# Fitting a nanobody to a polar face of a DUF3244 protein

This site on a DUF3244 domain-containing protein from *Ekhidna* offers little hydrophobic surface. Its strands and loops mostly display charges, hydroxyls and amides, so a binder that displaces their water must supply new polar partners.

Target sequence: MLKLTLLLAFILIGSPVKNEKKDATSSIPSIEFSNPAIEFESGQPVFTKETVATLNKPDSEEVRISINDDVDVSVSSTQIELSSLINLSEGTYTILVQGKNYEETFGFTIK

Starting nanobody (VHH): EVQVVESGGGLVQPGGSLRLSCAASGFTLGEDMIFLAWYRQAPGNQHERVAIIRKKGKTDYRDSVKGRFTISRDNAKNTGYLQMNSLKSEDTAVYYCATSAIPGGGLLPPSRYWGQGTQVTVSS

Co-folded model of the target and the binder:
Amino acid sequence: MLKLTLLLAFILIGSPVKNEKKDATSSIPSIEFSNPAIEFESGQPVFTKETVATLNKPDSEEVRISINDDVDVSVSSTQIELSSLINLSEGTYTILVQGKNYEETFGFTIK
Amino acid sequence: EVQVVESGGGLVQPGGSLRLSCAASGFTLGEDMIFLAWYRQAPGNQHERVAIIRKKGKTDYRDSVKGRFTISRDNAKNTGYLQMNSLKSEDTAVYYCATSAIPGGGLLPPSRYWGQGTQVTVSS
């Protein structure tokens, strides 16, 4: 039932707001940062280079992760440090997480 | 205003072909797009992704449509496509184009856009 609810929620086309981690049984993937953003540049959060970024997944179902359309790996872990997939030096990053019937995208900058 | 609009649906016999179009406005499929995907939903069923294309052209397909459907885009026309060949009755559904893009030339956060759908009916 909860998986169906999450799949139906993907129908919210053009929605600017999504509830993340409100219900442990219906959570979607998210990225947790070890430090708060030091600023926002046109709506994109900016972090220091010492910041650890961790992808959290609600279950161990395999997903495909793409970083800047270059890194392209499949993972099953419920927590993945992005630095284990790519060197997070200074730069702007776009993350695409592809599940079976969903896509989640994230954007951030390291300075 | 950013939007995508689907077209090209219709009634077709089994074995026939249709090409769906996804016209994008307010962003560019060549530069701003993260991905463009086609989903479908038949009455009483969950939405399912049938095809996806990423910014650099990598594609993936649902097993049940591999070899029959082809996703593509024409950056000059700012339009994505789903070519559907060898159509079967089980392909009957409303088809939706979905995309995630970064409008404003990469200065804004990614946002998701989804059209109103186009009906495809495969029936003799």
């Amino acid at each position: 039932m909860l998986k169906l609810t999450l799949l139906l929620a993907f129908i919210l086309i053009g929605s600017p707001v999504k509830n993340e981690k409100k219900d442990a049984t219906s959570s979607i993937p998210s990225i947790e940062f070890s430090n708060p953003a030091i600023e926002f540049e046109s709506g994109q959060p900016v972090f220091t280079k010492e910041t650890v970024a961790t992808l959290n997944k609600p279950d161990s179902e395999e997903v495909r992760i793409s970083i800047n359309d270059d890194v392209d790996v499949s993972v099953s872990s419920t927590q993945i440090e992005l630095s284990s997939l790519i060197n997070l030096s200074e730069g702007t990053y776009t993350i695409l997480v592809q599940g079976k019937n969903y896509e989640e995208t994230f954007g951030f900058t390291i300075k | 205003e950013v939007q995508v609009v689907e077209s090209g649906g219709g009634l077709v016999q089994p074995g026939g072909s249709l090409r769906l179009s996804c016209a994008a406005s307010g962003f560019t499929l060549g530069e701003d797009m993260i991905f463009l995907a086609w989903y479908r939903q038949a009455p009483g069923n969950q939405h399912e992704r049938v095809a996806i294309i990423r910014k650099k052209g990598k594609t993936d397909y649902r097993d049940s449509v591999k070899g029959r459907f082809t996703i593509s885009r024409d950056n000059a026309k700012n339009t994505g496509y789903l070519q559907m060949n060898s159509l079967k009755s089980e392909d009957t559904a409303v088809y939706y184009c979905a995309t995630s893009a970064i409008p404003g030339g990469g200065l804004l956060p990614p946002s998701r856009y989804w059209g109103q759908g186009t009906q495809v009916t495969v029936s003799s």

All structures and binding outcomes here are predictions, unsupported by experimental measurement. Numbering is sequential along each chain, without an antibody scheme.

Initially, the binder's CDR1 residues I34 and F35 cover target T94, L96, E103 and T105. Basic CDR2 side chains meet target D69, D70 and D72, while binder Y39, R49 and R112 converge on target E103. Each variant is made from, and compared with, the template: the best design so far.

## K56T and R112V

K56T with R112V is predicted to impair binding severely. In the template, K56 forms a salt bridge with target D70, while R112 pairs with target E104 and hydrogen-bonds to the target's E103 backbone. Losing both positive charges may explain why no reliable pose emerges.

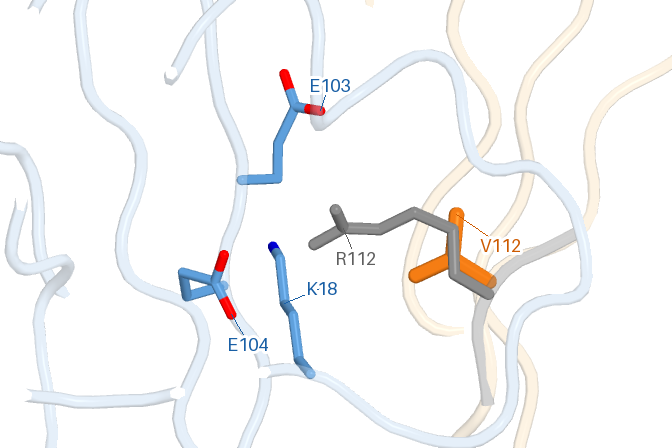
R112V is overlaid on the template's pose near target K18, E103 and E104, with the old side chain gray, the new one orange and target residues blue. Dashes in these pictures mark polar contacts in a single prediction; the text counts only contacts that most of the models share.

## L107S and R112L

Predicted binding is greatly impaired by L107S and R112L together. Binder L107 only grazes target S42, so the likelier cause is leucine's inability to replace R112's polar contacts. The variant cannot be placed with confidence, and the starting design remains the template.

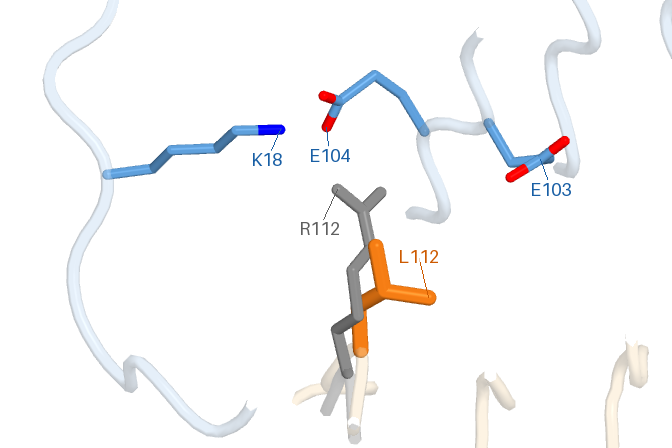
R112L is superimposed on the template's pose beside target K18, E103 and E104.

## A37S and I102R

A37S and I102R are predicted to improve binding greatly. Where I102 hardly reaches target T94, the longer, polar R102 hydrogen-bonds to target Q44 and T94. S37 gains a faint contact with target E103, the pose shifts, and binder I34 meets target L96. The new hydrogen bonds are a plausible cause, though neither mutation is isolated. Both enter the template.

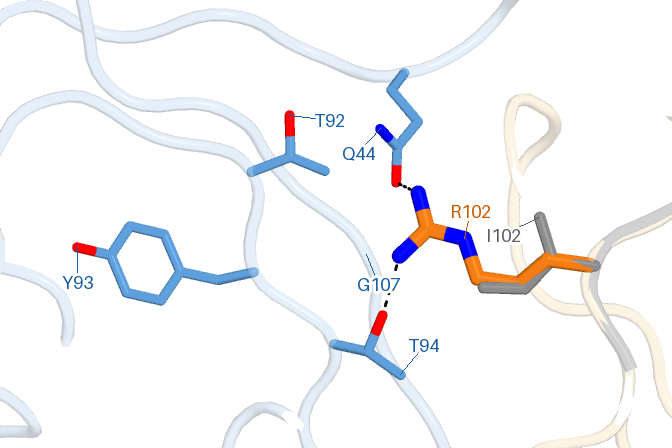
I102R appears with target Q44, T92, Y93, T94 and G107.

## R54N and S111W

Combining R54N with S111W sharply impairs predicted binding. Template R54 bridges target D69 and D72, hydrogen-bonds to target S66 and rests against target L96. Short, neutral asparagine probably cannot do all this. S111 has no stable contact, but tryptophan's bulk could contribute to the lack of a dependable pose.

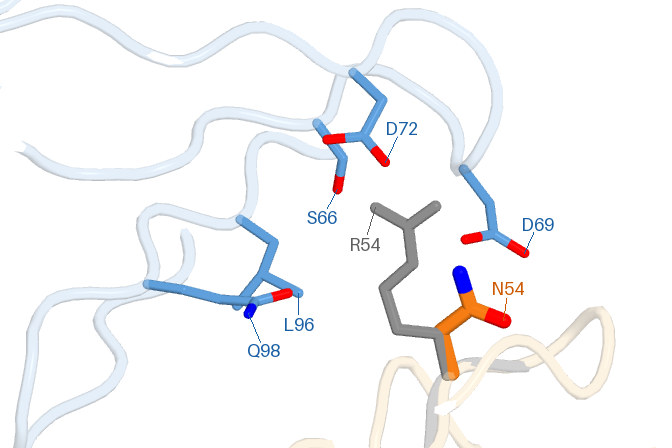
R54N is laid onto the template's pose among target S66, D69, D72 and L96.

## E31V, K55R and S100A

With E31V, K55R and S100A, the prediction is heavily impaired binding. Position 31 makes no lasting contact either way. R55 gains a salt bridge to target D69, while A100 gives up a hydrogen bond to target T105. The pose shifts, costing binder R54 and K56 their polar links to target D69, and binder I34 its packing on target L96. These losses may outweigh the gain.

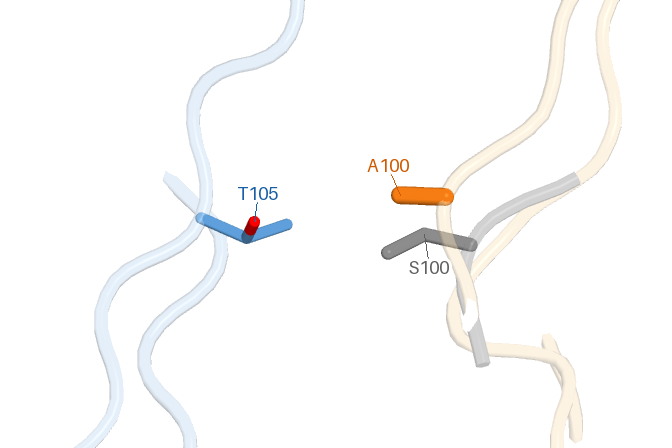
S100A is shown beside target T105.

## R54M and P110W

R54M plus P110W is expected to impair binding drastically, and no credible pose is found. Methionine lacks the charge that R54 offers target D69 and D72. Binder P110 lies against target T105, F106 and G107, where tryptophan may be too large.

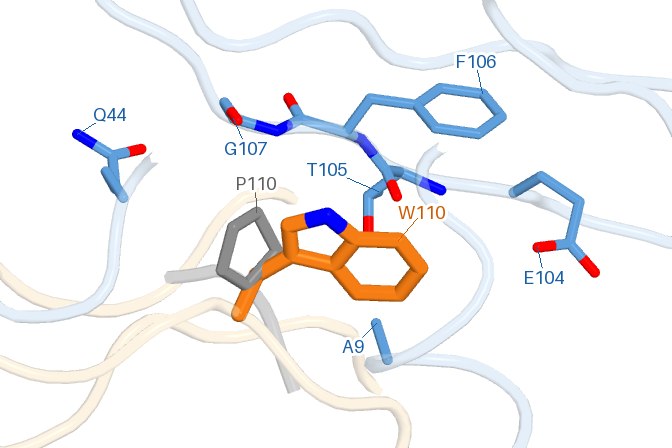
P110W is overlaid on the template's pose near target Q44, T105, F106 and G107.

## F35W, R54N and L108E

Together, F35W, R54N and L108E strongly impair modelled binding, leaving the pose uncertain. R54N again removes salt bridges, F35W enlarges a ring seated on target L96, E103 and T105, and L108E puts charge where leucine touches target S42. Any of these could contribute.

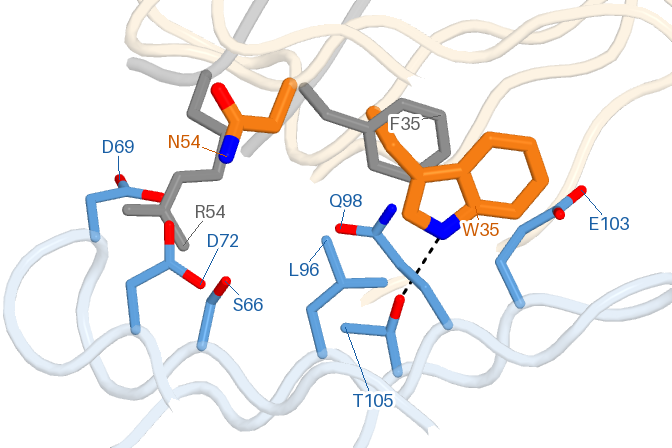
F35W and R54N appear with target D69, D72, L96, E103 and T105.

## R54K and S100A

R54K with S100A is predicted to improve binding. K54 keeps the contacts with target S66, D72 and L96 and adds a hydrogen bond to target Q98, although it loses target D69 and sits near the target's positive R64. Binder D60 and R102 gain hydrogen bonds to target Q98 and the target's Y93 backbone, respectively. A100 loses its bond to target T105, as does the binder's K56 backbone to target D69.

Unlike asparagine and methionine, lysine preserves the charge, which may be what position 54 needs. The S100 hydroxyl appears dispensable here. Both mutations carry forward.

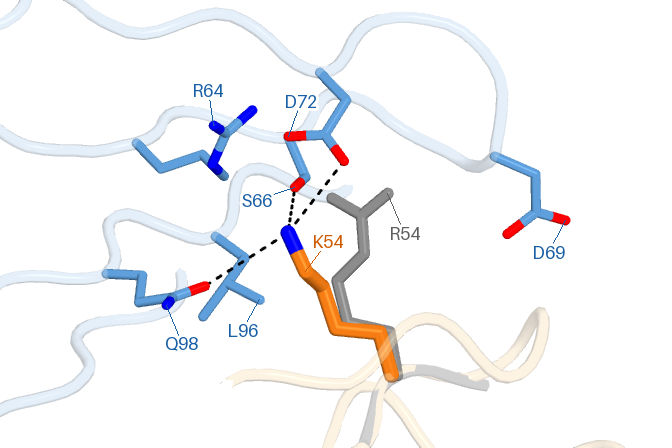
R54K is drawn among target R64, S66, D69, D72, L96 and Q98.

## S37D, I52L and S111M

For S37D, I52L and S111M, computed binding is severely impaired and the pose unresolved. Template S37 now hydrogen-bonds to target E103, so aspartate there probably brings repulsion. I52L reshapes a side chain lying against target Q98 and E103, while S111 has no consistent contact to lose.

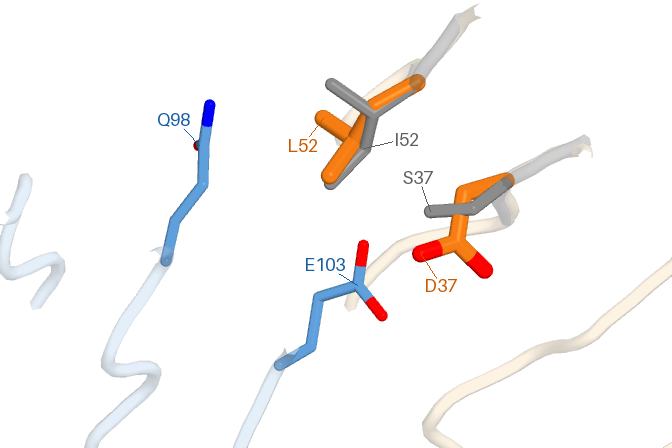
I52L and S37D are laid onto the template's pose beside target Q98 and E103.

## F35S, P110N and R112Q

F35S, P110N and R112Q are predicted to impair binding greatly. The nanobody adopts a different pose: S35 hydrogen-bonds to target E104, N110 meets target L96, and Q112 bonds to the backbone of target T105 and G107. These contacts apparently cannot replace the packing of two rings and R112's salt bridge, which the current template makes with target E103.

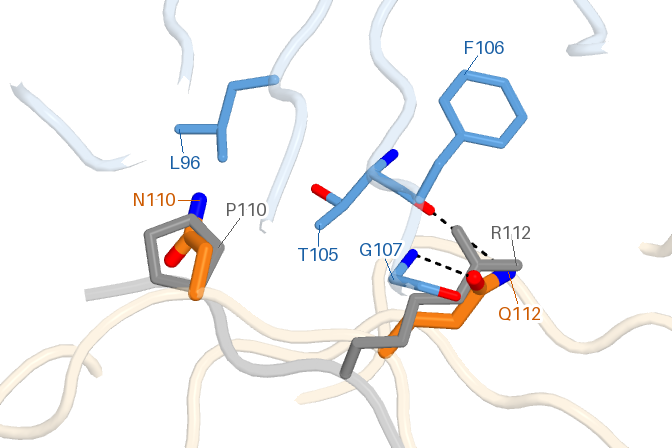
R112Q and P110N appear near target L96, T105, F106 and G107, with the old binder laid onto the new pose.

## K54E and R102G

Introducing K54E and R102G badly impairs predicted binding, with no trustworthy pose. Glutamate would face the target's negative D72, and glycine has no side chain to reach target Q44, Y93 and T94.

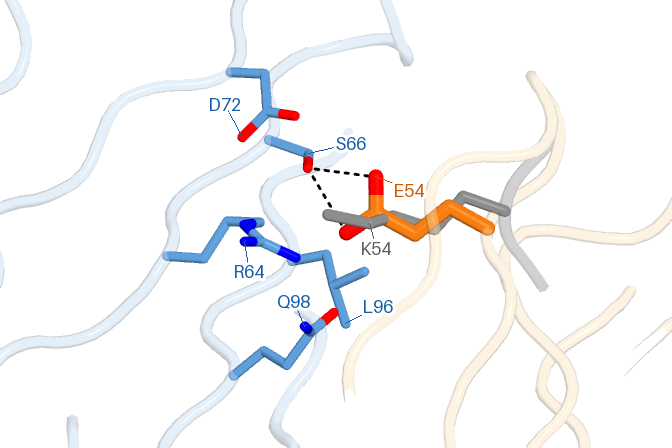
K54E is shown with target R64, S66, D72, L96 and Q98.

## K55R, P103V and L107S

K55R, P103V and L107S together improve predicted binding. At position 55, simple contact with target D69 becomes a salt bridge. Position 103 still lacks a steady partner, and position 107 still only brushes target S42. The bridge is a tempting explanation, but it also forms in the impaired variant with E31V and S100A, so context seems to matter. All three mutations join the template.

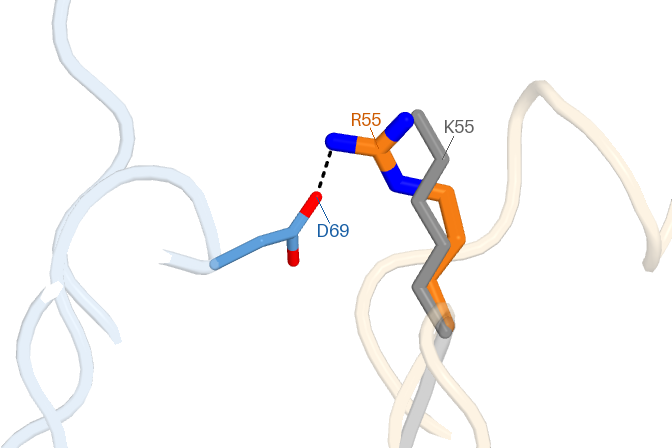
K55R is drawn beside target D69.

## K56I, R102K and R112G

With K56I, R102K and R112G, binding is expected to be severely impaired. No convincing pose forms. K56I removes a charge beside target D69, and R112G removes the salt bridge to target E103. K102 stays positive but may not reproduce arginine's branched hydrogen bonding.

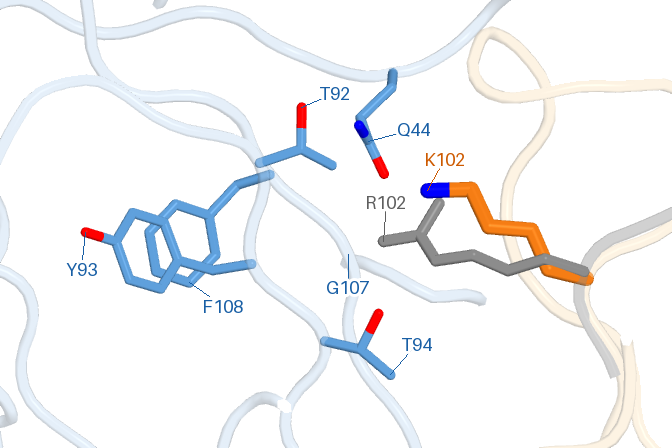
R102K is overlaid on the template's pose near target Q44, Y93 and T94.

## I52F and R55L

I52F and R55L cause a large predicted impairment of binding. F52 touches target Q98 but loses target E103, and L55 cannot form the salt bridge to target D69. The pose shifts and binder K54 loses target L96 and Q98, perhaps because the larger ring displaces CDR2.

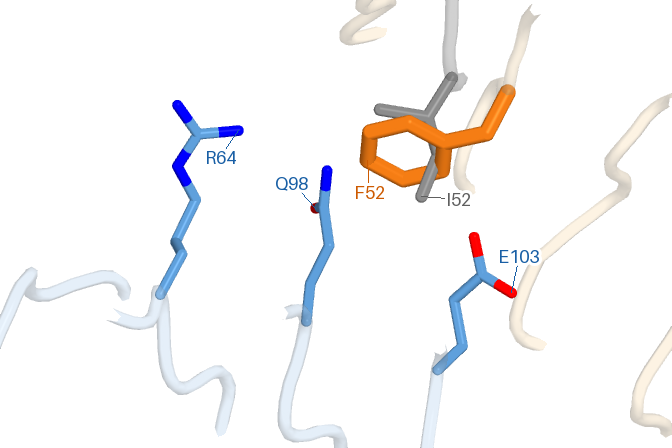
I52F appears with target R64, Q98 and E103.

## K58S, D60W and S111E

K58S, D60W and S111E are predicted to impair binding sharply, and the complex cannot be modelled reliably. Template K58 pairs with target D72, and binder D60 hydrogen-bonds to target Q98. Removing the first charge and crowding the second contact are plausible causes, while the role of S111E is unclear.

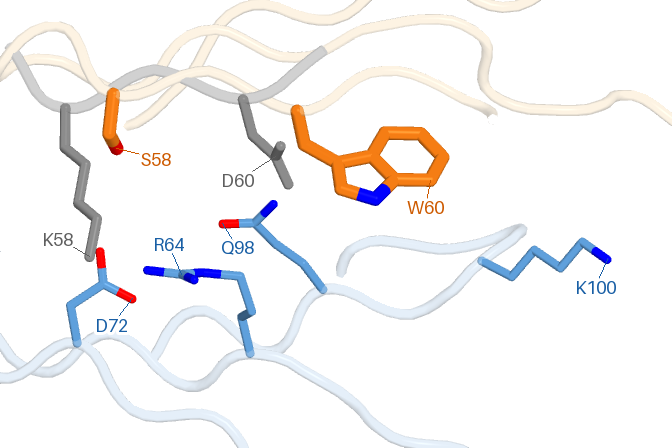
K58S and D60W are superimposed on the template's pose near target R64, D72, Q98 and K100.

## F35N and R102N

Pairing F35N with R102N greatly impairs computed binding and leaves no well-defined pose. Asparagine probably offers too little nonpolar surface to replace F35 against target L96, and too little reach to replace R102 at target Q44 and T94.

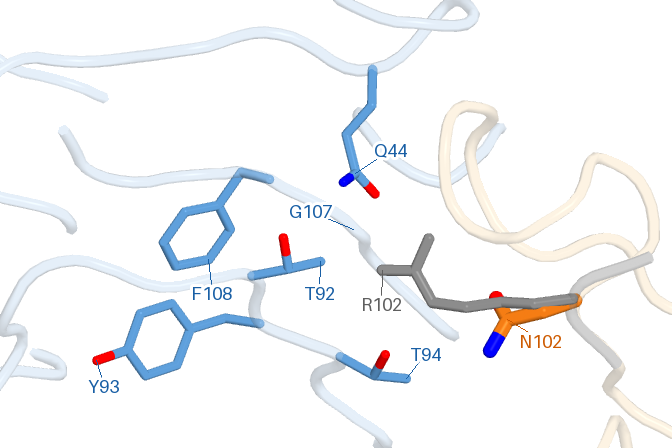
R102N is laid onto the template's pose beside target Q44, Y93 and T94.

## I34M and D60N

I34M with D60N is predicted to impair binding strongly. The local contacts do not explain this: M34 retains target T94, L96 and T105, while N60 keeps its bond to target Q98 and also touches target R64. The cost may lie in the shifted pose, where binder F35 loses target T105 and binder R102 loses its bonds to target Q44 and Y93.

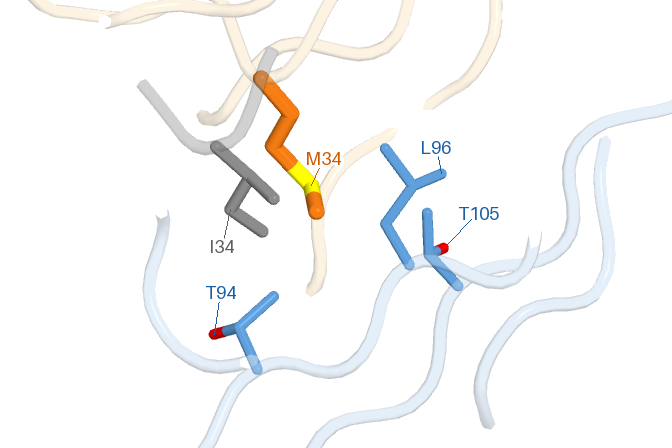
I34M is shown against target T94, L96 and T105.

## The resulting design and what the target wants

The best design carries A37S, R54K, K55R, S100A, I102R, P103V and L107S. Its interface is confidently modelled, and its predicted binding is greatly improved over the start.

Final sequence: EVQVVESGGGLVQPGGSLRLSCAASGFTLGEDMIFLSWYRQAPGNQHERVAIIKRKGKTDYRDSVKGRFTISRDNAKNTGYLQMNSLKSEDTAVYYCATAARVGGGSLPPSRYWGQGTQVTVSS

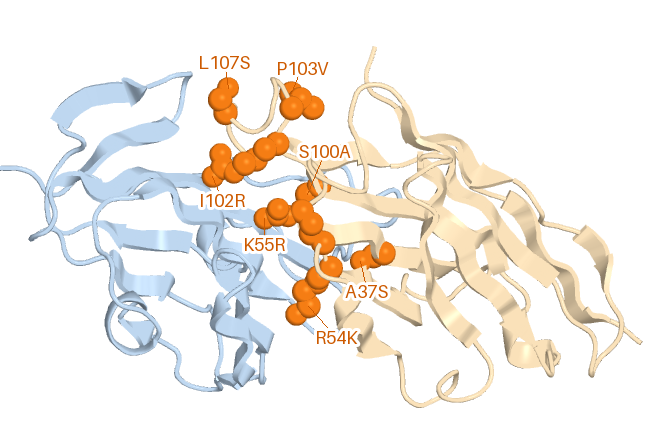
The final complex shows the target in pale blue and the binder in pale orange, with side chains that differ from the start as orange spheres.

The predictions favor nonpolar packing surrounded by well-matched polar groups, although grouped mutations make each position's role an inference. Binder I34, F35, I52 and P110 lie against the strands and seem best left in their original shapes. Binder S37, Y39, R49 and R112 offer hydroxyls and positive charges to target E103, though Y39 and R49 are never varied.

In CDR2, the predictions favor basic residues at 54, 55 and 58 facing target D69 and D72, with binder D60 meeting target Q98. In CDR3, they favor arginine at 102, reaching target Q44, Y93 and T94. They argue against acids at binder positions 37 and 54, neutral replacements at 54 and 112, and larger aromatics at 35, 52, 60 and 110.